Designing a nanobody against an Acidiferrobacter DUF3024 protein

The target is a DUF3024 domain-containing protein from Acidiferrobacter, or possibly one domain of it.

Target sequence: MNDLVAPPIHPNDVDRRRILRLLKNRRRYRYVTPTVLPGPEGYIVRSPCCSRTVDSAGGVIDVAWLRFRSGHNVWHLYRRDHITDAWVIQSAQPSLAEAVAELNDDPARVYWA

Starting nanobody, numbered sequentially along the chain: QVQLVESGGGLVQAGDSLRLSCAASGRTFGRYGMGWFRQALGKEREFVAVINWSGRYTYYTDSVKGRFTISRDNAKNTVYLQMNSLKPEDTAVYYCARAFILVLEELGSEELYDYWGQGTQVTVSS

Computed backbone of the complex, before any changes:
Amino acid sequence: MNDLVAPPIHPNDVDRRRILRLLKNRRRYRYVTPTVLPGPEGYIVRSPCCSRTVDSAGGVIDVAWLRFRSGHNVWHLYRRDHITDAWVIQSAQPSLAEAVAELNDDPARVYWA
Amino acid sequence: QVQLVESGGGLVQAGDSLRLSCAASGRTFGRYGMGWFRQALGKEREFVAVINWSGRYTYYTDSVKGRFTISRDNAKNTVYLQMNSLKPEDTAVYYCARAFILVLEELGSEELYDYWGQGTQVTVSS
């Protein structure tokens, strides 16, 4: 058995499904079903929006982008600024699990609208 | 597919104004940000300005703030760059580009723009 395994490339389906499972541990909004899509160097989390001020049509909004930075072996977690329609970096985490934990806890109340 | 066509460039004197236009052909811009970049002879292409989909957010590189204004007309699938008080340092080929993703800390990162125009030359004589 080879003792060295190449690092996974992001996005990939295994980690996408892992993120979806980890999102079940959300502190709030547990009654909605988020989706996890491939995104640049990572994953985009989307959720149904209950707020008409964020999406007047009541559709699906971008919640977070989990981006792996291979040069530093860290995960950047971005929030969506719905006024500018741009991503804003919120934190850097050493692992995917820790990035999703911050997303689930949302201590600054900036991801889940 | 989106194809972007810039127009409105030309030769002007320092202090003059020009308005550049960038029109999409074929399809709409979609719900994307649009930016302007420029490249002077012998230099790397640099960010000038960006506008988000709704037009409510704009951002400018420091050297053009107060002189240039980016705007858009989504009904016409057109983005504009109004350039006032032109300086010889503004001489460049100007490109419009569509941002497939906007990142506020990386607005000038060309890899985040997926469609580019062919460019229009602006020459400002002293």
């Amino acid at each position: 058995m080879n003792d060295l395994v190449a690092p996974p490339i992001h996005p990939n389906d295994v980690d996408r499904r892992r993120i979806l499972r980890l999102l079940k541990n959300r502190r709030r909004y547990r009654y909605v079903t988020p989706t996890v899509l491939p995104g640049p160097e990572g994953y985009i989390v989307r959720s149904p929006c209950c707020s008409r001020t964020v999406d007047s049509a009541g559709g699906v909004i971008d919640v977070a982008w989990l981006r792996f930075r291979s040069g530093h072996n860290v995960w950047h977690l971005y929030r969506r600024d719905h006024i500018t329609d741009a991503w804003v970096i919120q934190s850097a985490q050493p692992s995917l699990a820790e990035a999703v934990a911050e997303l689930n806890d949302d201590p600054a109340r900036v991801y889940w609208a | 597919q989106v194809q972007l066509v810039e127009s409105g460039g030309g030769l002007v004197q320092a202090g003059d104004s020009l308005r550049l236009s960038c029109a999409a052909s074929g399809r709409t811009f979609g719900r994307y940000g649009m930016g302007w970049f420029r490249q002077a002879l012998g230099k790397e292409r640099e960010f000038v300005a960006v506008i988000n989909w709704s037009g409510r957010y704009t951002y400018y590189t420091d050297s053009v703030k107060g002189r240039f204004t980016i705007s858009r007309d989504n009904a016409k699938n057109t983005v504009y760059l109004q350039m006032n008080s032109l300086k010889p340092e503004d001489t460049a080929v100007y490109y419009c580009a569509r941002a497939f993703i906007l990142v506020l800390e990386e607005l000038g990162s060309e890899e985040l723009y997926d469609y580019w125009g062919q460019g229009t030359q602006v020459t400002v004589s002293s």

All structures and effects here come from computational predictions compared with one another, and none has been measured.

1. Glu106Val is predicted to diminish binding. In the starting design, this CDR3 glutamate forms a salt bridge with the target's Arg67. Valine has no charge to offer the arginine, and the nanobody no longer settles into a reliable pose. The lost pairing may be the cause, though a branched, greasy side chain could also suit this part of the loop poorly. The starting design remains the incumbent, the best so far.

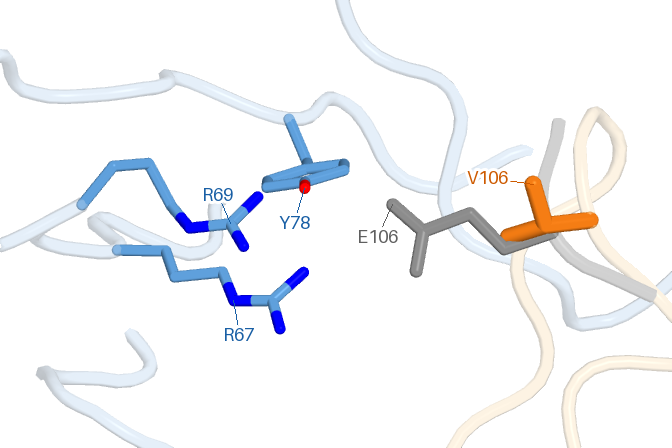
Glu106Val beside the target's Arg67, Arg69 and Tyr78, with the old side chain in gray, the new one in orange and target residues in blue. In every panel, a dashed line is a polar contact in that particular model; the discussion ignores those that don't recur across predictions.

2. Arg56Leu leaves predicted binding about the same. The CDR2 arginine only grazes the target's His82 and Ile83, and leucine makes no lasting contact, so there seems little to gain or lose here. Nearby, the nanobody's Trp53 comes to rest against the target's Asp85, with no evident benefit. The swap is not kept.

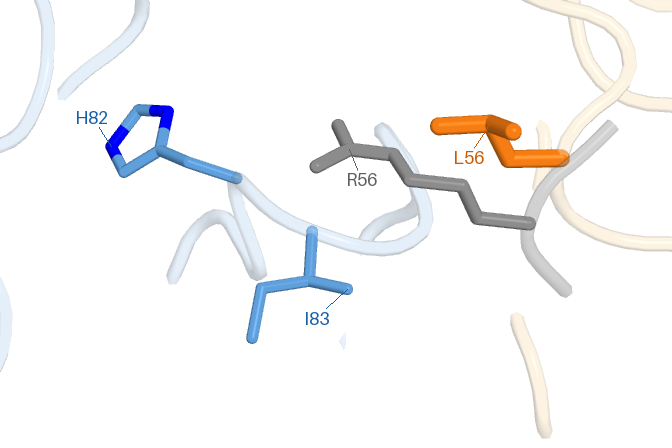
Arg56Leu near His82 and Ile83 of the target.

3. Val103Ile is expected to enhance affinity. Both side chains sit in CDR3 against the target's Trp65 and Tyr78. Isoleucine keeps valine's branched shape and adds a carbon, which plausibly fills the space beside these aromatic rings better. Elsewhere, the nanobody's Trp53 gains contact with the target's Asp85, while its Glu106 loses the salt bridge to Arg67, so that bridge is apparently dispensable. This design becomes the incumbent, and Ile103 is carried forward.

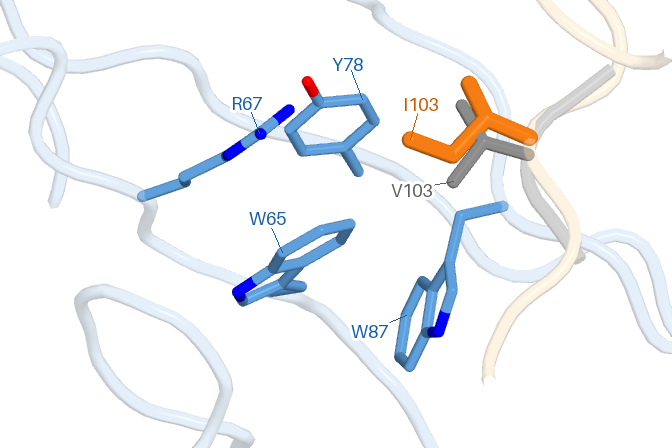
Val103Ile with the target's Trp65, Arg67, Tyr78 and Trp87.

4. For Leu102Tyr, the predicted effect is strongly negative. The CDR3 leucine lies against the target's Ala86 while its backbone hydrogen-bonds to that of Trp87, much as neighboring strands pair in a sheet. The tyrosine version has no dependable pose. Backbone pairing needs a close approach, and a large, rigid ring may get in the way.

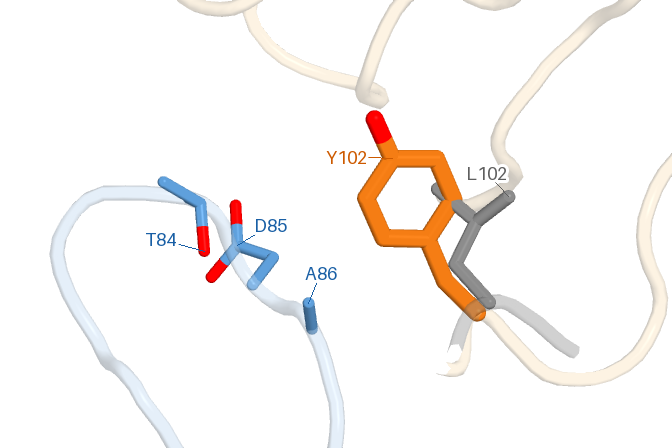
Leu102Tyr alongside target residues Thr84, Asp85 and Ala86.

5. Tyr57Phe is expected to make little difference to affinity. This CDR2 tyrosine rests on Thr84, in a loop of the target, and phenylalanine does the same. The two differ only by a hydroxyl, which therefore seems to contribute little. The incumbent keeps its tyrosine.

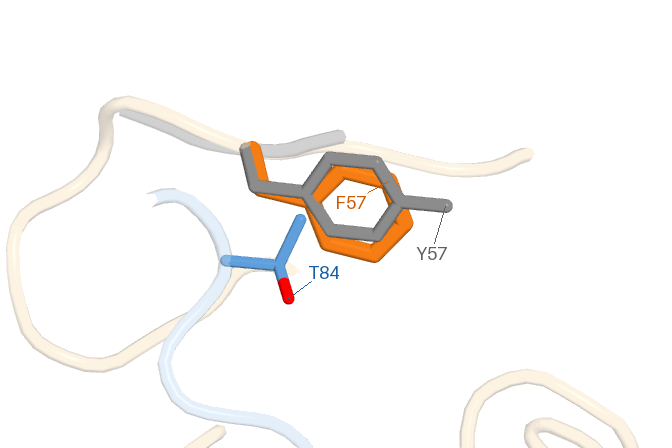
Tyr57Phe next to the target's Thr84.

6. Asn52Ile is expected to hurt badly. In the incumbent, this CDR2 asparagine touches the target's Thr84 and hydrogen-bonds to its backbone. Isoleucine is similar in size but has no polar group to make that bond, and its placement against the target becomes uncertain. A likely reading is that the loop's backbone needs a polar partner here.

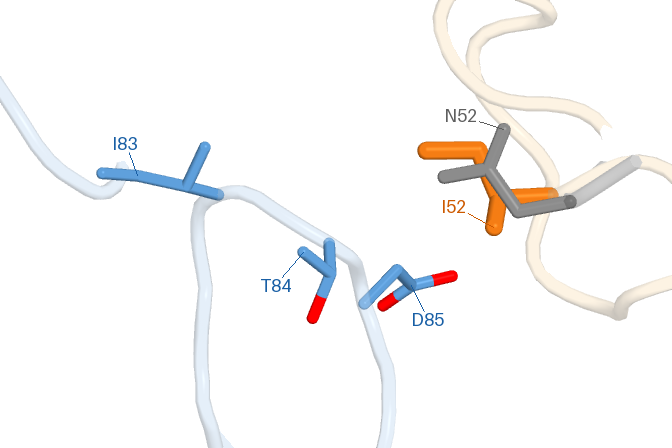
Asn52Ile by the target's Ile83, Thr84 and Asp85.

7. With Leu104Val, binding is predicted to diminish. The CDR3 leucine spans the target's Thr84, Ala86 and Val88, and its backbone pairs with Trp87. Valine preserves the pairing and the Val88 contact but no longer reaches Thr84 or Ala86. The nanobody's Glu105 also slips off Val88. The shorter side chain appears to cover too little of this surface.

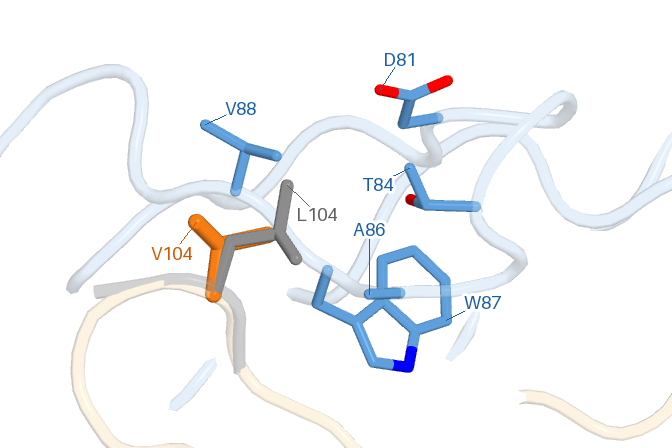
Leu104Val with target residues Asp81, Thr84, Ala86, Trp87 and Val88.

8. Tyr57Lys is expected to reduce affinity sharply. The swap replaces the ring lying on the target's Thr84 with a flexible, positively charged chain, and no convincing complex emerges. Since phenylalanine is tolerated, the missing ring or the added charge is a likelier cause than the missing hydroxyl.

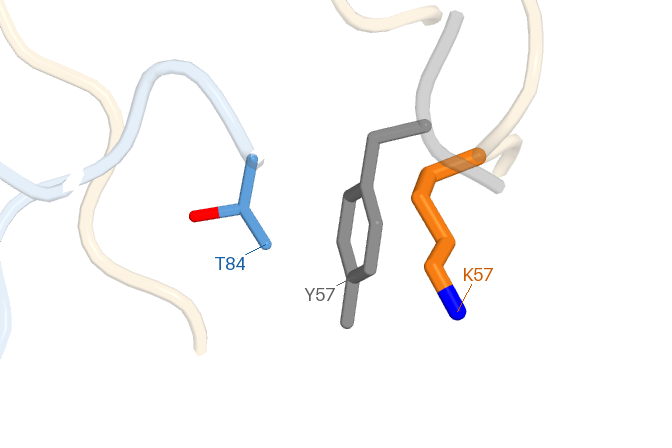
Tyr57Lys and Thr84 of the target.

9. Leu104Gly has a large negative predicted effect. Glycine removes the entire side chain that covers the target's Thr84, Ala86 and Val88, and the nanobody cannot be placed with confidence. It also makes the backbone more flexible just where it pairs with the target's Trp87. Either change could explain why glycine fares worse than valine.

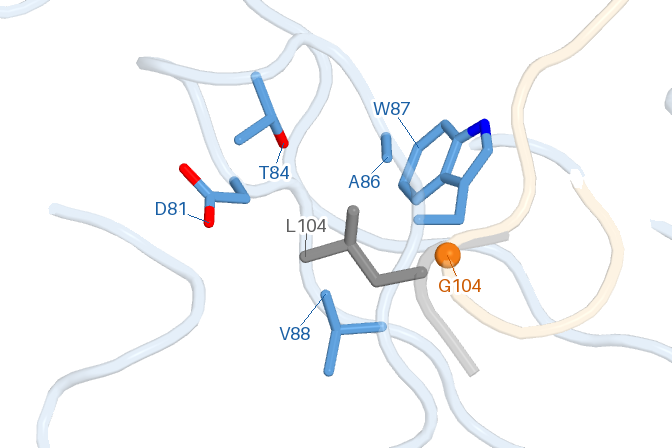
Leu104Gly facing the target's Asp81, Thr84, Ala86, Trp87 and Val88.

10. Glu105Thr is predicted to diminish binding substantially. This CDR3 glutamate lies along Val88 and Ile89 of the target's strand and hydrogen-bonds to the Ile89 backbone. With threonine, the pose is unreliable. Threonine can form hydrogen bonds too, but it is short and uncharged, so it may be unable to reproduce the glutamate's reach and geometry.

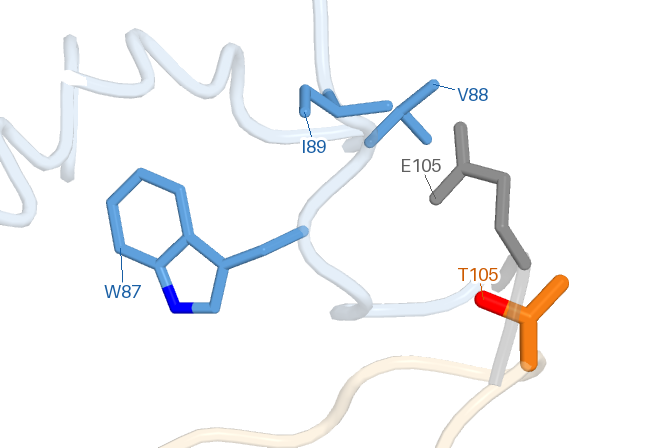
Glu105Thr beside Trp87, Val88 and Ile89 of the target.

11. Ile103Tyr is expected to hurt a great deal. Isoleucine nestles against the target's Trp65 and Tyr78, whereas tyrosine yields no trustworthy arrangement of the two proteins. Aromatic neighbors do not automatically call for another ring. This spot seems to have room for a little more than valine, but not for something as long and rigid as tyrosine.

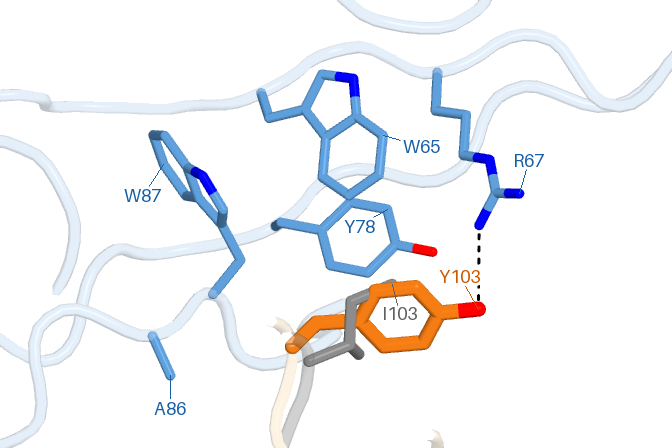
Ile103Tyr among the target's Trp65, Arg67, Tyr78, Ala86 and Trp87.

12. For Asn52Ser, the expected result is a steep reduction in affinity. Asparagine's contact with the target's Thr84 and its hydrogen bond to that backbone give way to an uncertain pose. Serine is polar, but shorter. Taken with the isoleucine result, this suggests that the position needs both a hydrogen-bonding group and the length to deliver it.

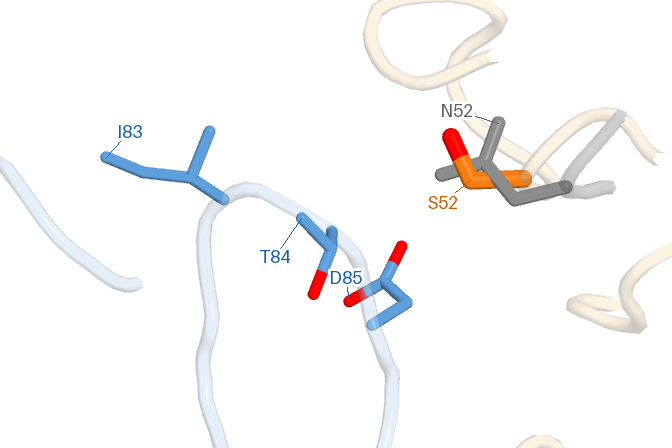
Asn52Ser near target residues Ile83, Thr84 and Asp85.

13. The predicted effect of Leu104Tyr is negative. Tyrosine retains leucine's contacts with the target's Thr84, Ala86 and Val88, along with the backbone pairing to Trp87. It even reaches Asp81 and adds hydrogen bonds to Asp81 and Thr84, although the nanobody's Glu105 loses touch with Val88. These contacts do not readily explain the outcome, and they show that a busier interface need not rank higher.

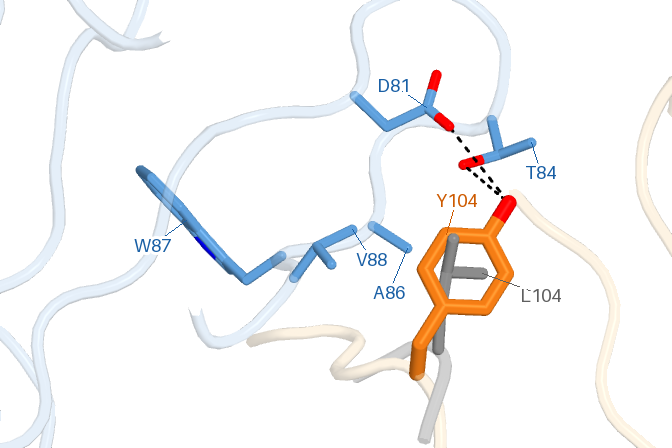
Leu104Tyr alongside the target's Asp81, Thr84, Ala86, Trp87 and Val88.

14. Tyr57Thr is predicted to diminish binding, though less severely than lysine at this position. A small side chain replaces the ring on the target's Thr84, and the docking becomes doubtful. Threonine is neutral, so added charge cannot be the only way to upset this position. The ring's broad, flat surface probably matters in itself.

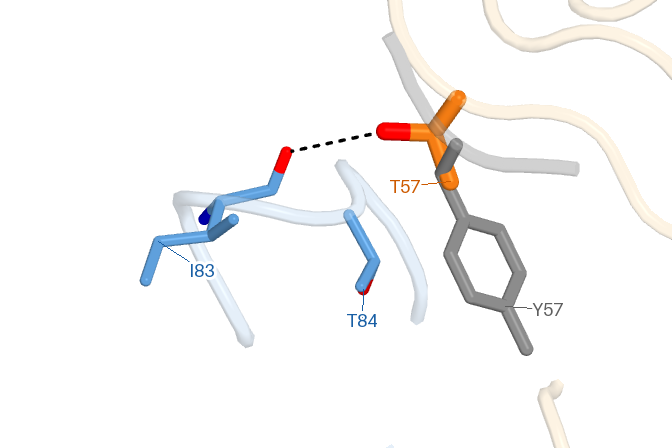
Tyr57Thr with Ile83 and Thr84 of the target.

15. Glu105Tyr is expected to hurt. Where glutamate lies on the target's Val88 and Ile89 and bonds to the Ile89 backbone, tyrosine holds no stable contact. The nanobody's Leu104 also loses its contact with the target's Thr84. Neither a short polar side chain nor a large aromatic one seems able to stand in for the flexible, acidic glutamate.

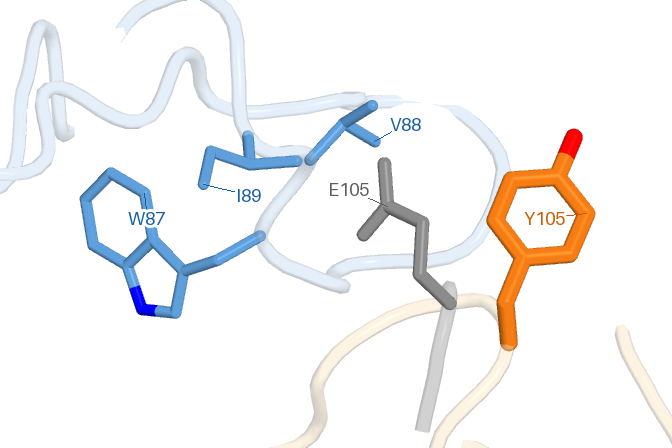
Glu105Tyr by target residues Trp87, Val88 and Ile89.

16. Tyr57Arg is expected to reduce affinity greatly. As with lysine, trading the ring on the target's Thr84 for a long, positive side chain leaves no credible pose. Arginine's flat tip evidently makes a poor substitute. The swaps here together point to a preference for an uncharged aromatic ring.

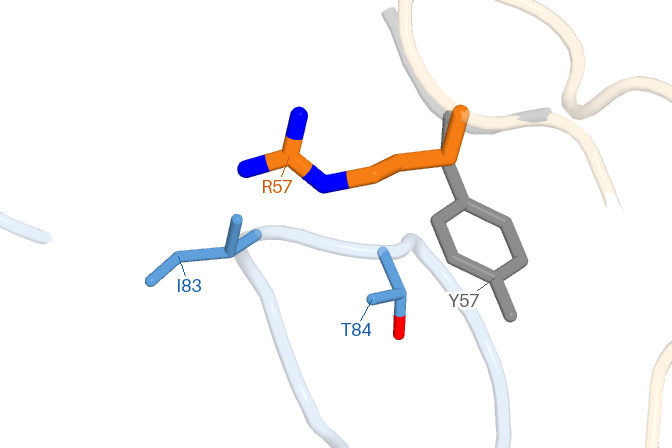
Tyr57Arg next to the target's Ile83 and Thr84.

17. Trp53Arg is predicted to boost binding greatly. The CDR2 tryptophan rests against the target's Asp85 and hydrogen-bonds to it. Arginine keeps the close contact and forms a salt bridge, and this pairing of opposite charges is the likely source of the gain. The design improves even though the arginine sits near the target's similarly charged Arg80 and the nanobody's Glu105 loses contact with Val88. The swap is kept.

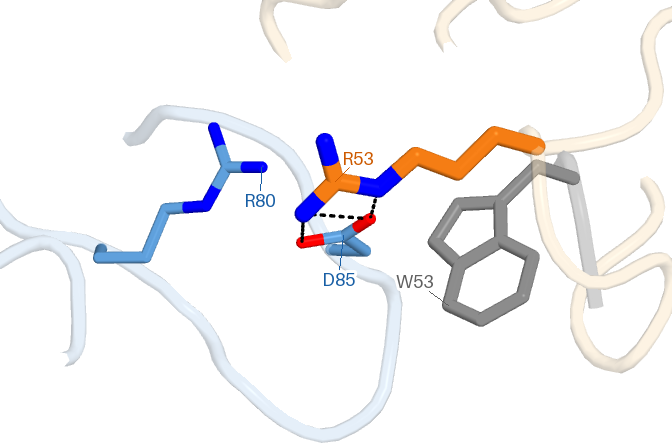
Trp53Arg with the target's Arg80 and Asp85.

The best design overall carries Trp53Arg/Val103Ile. It is predicted to bind far better than the starting nanobody, with moderate confidence in the modelled interface.

Final sequence: QVQLVESGGGLVQAGDSLRLSCAASGRTFGRYGMGWFRQALGKEREFVAVINRSGRYTYYTDSVKGRFTISRDNAKNTVYLQMNSLKPEDTAVYYCARAFILILEELGSEELYDYWGQGTQVTVSS

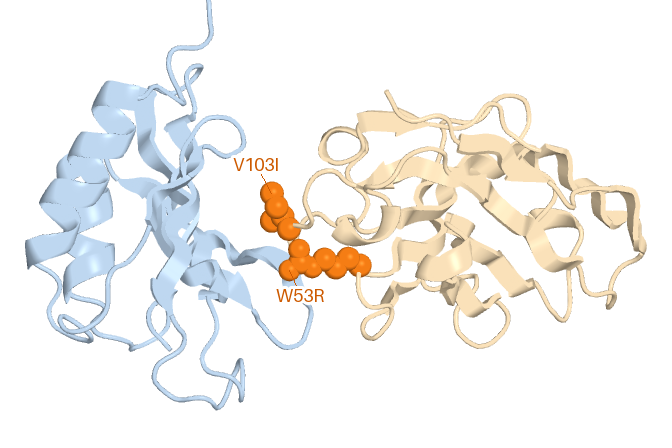
The whole final complex, with the target in pale blue, the nanobody in pale orange and the side chains that differ from the start as orange spheres.

The predictions favor a binder that lays a hydrophobic stretch of CDR3 along the target's strand, with the backbones of Leu102 and Leu104 pairing with the target's Trp87. Leucine is the preferred side chain among those tried at both positions, and isoleucine best suits position 103, against the target's Trp65 and Tyr78. The nanobody's Phe100 touches the target's Pro40, and its Ile101 touches Pro40, Trp65 and Trp87, though neither was varied.

In CDR2, the predictions favor asparagine at 52 to bond with the backbone of the target's Thr84, an aromatic ring at 57 to rest on that same residue, and arginine at 53 to pair with the target's Asp85. Position 56 appears to matter little. The nanobody's glutamates at 105 and 106 are not among the final design's clear contacts, but every replacement tried for them is expected to hurt, so they are best retained.

The swaps to avoid, on these predictions, are tyrosine anywhere from 102 to 105, a smaller side chain at 104, isoleucine or serine at 52, and a small or positively charged residue at 57.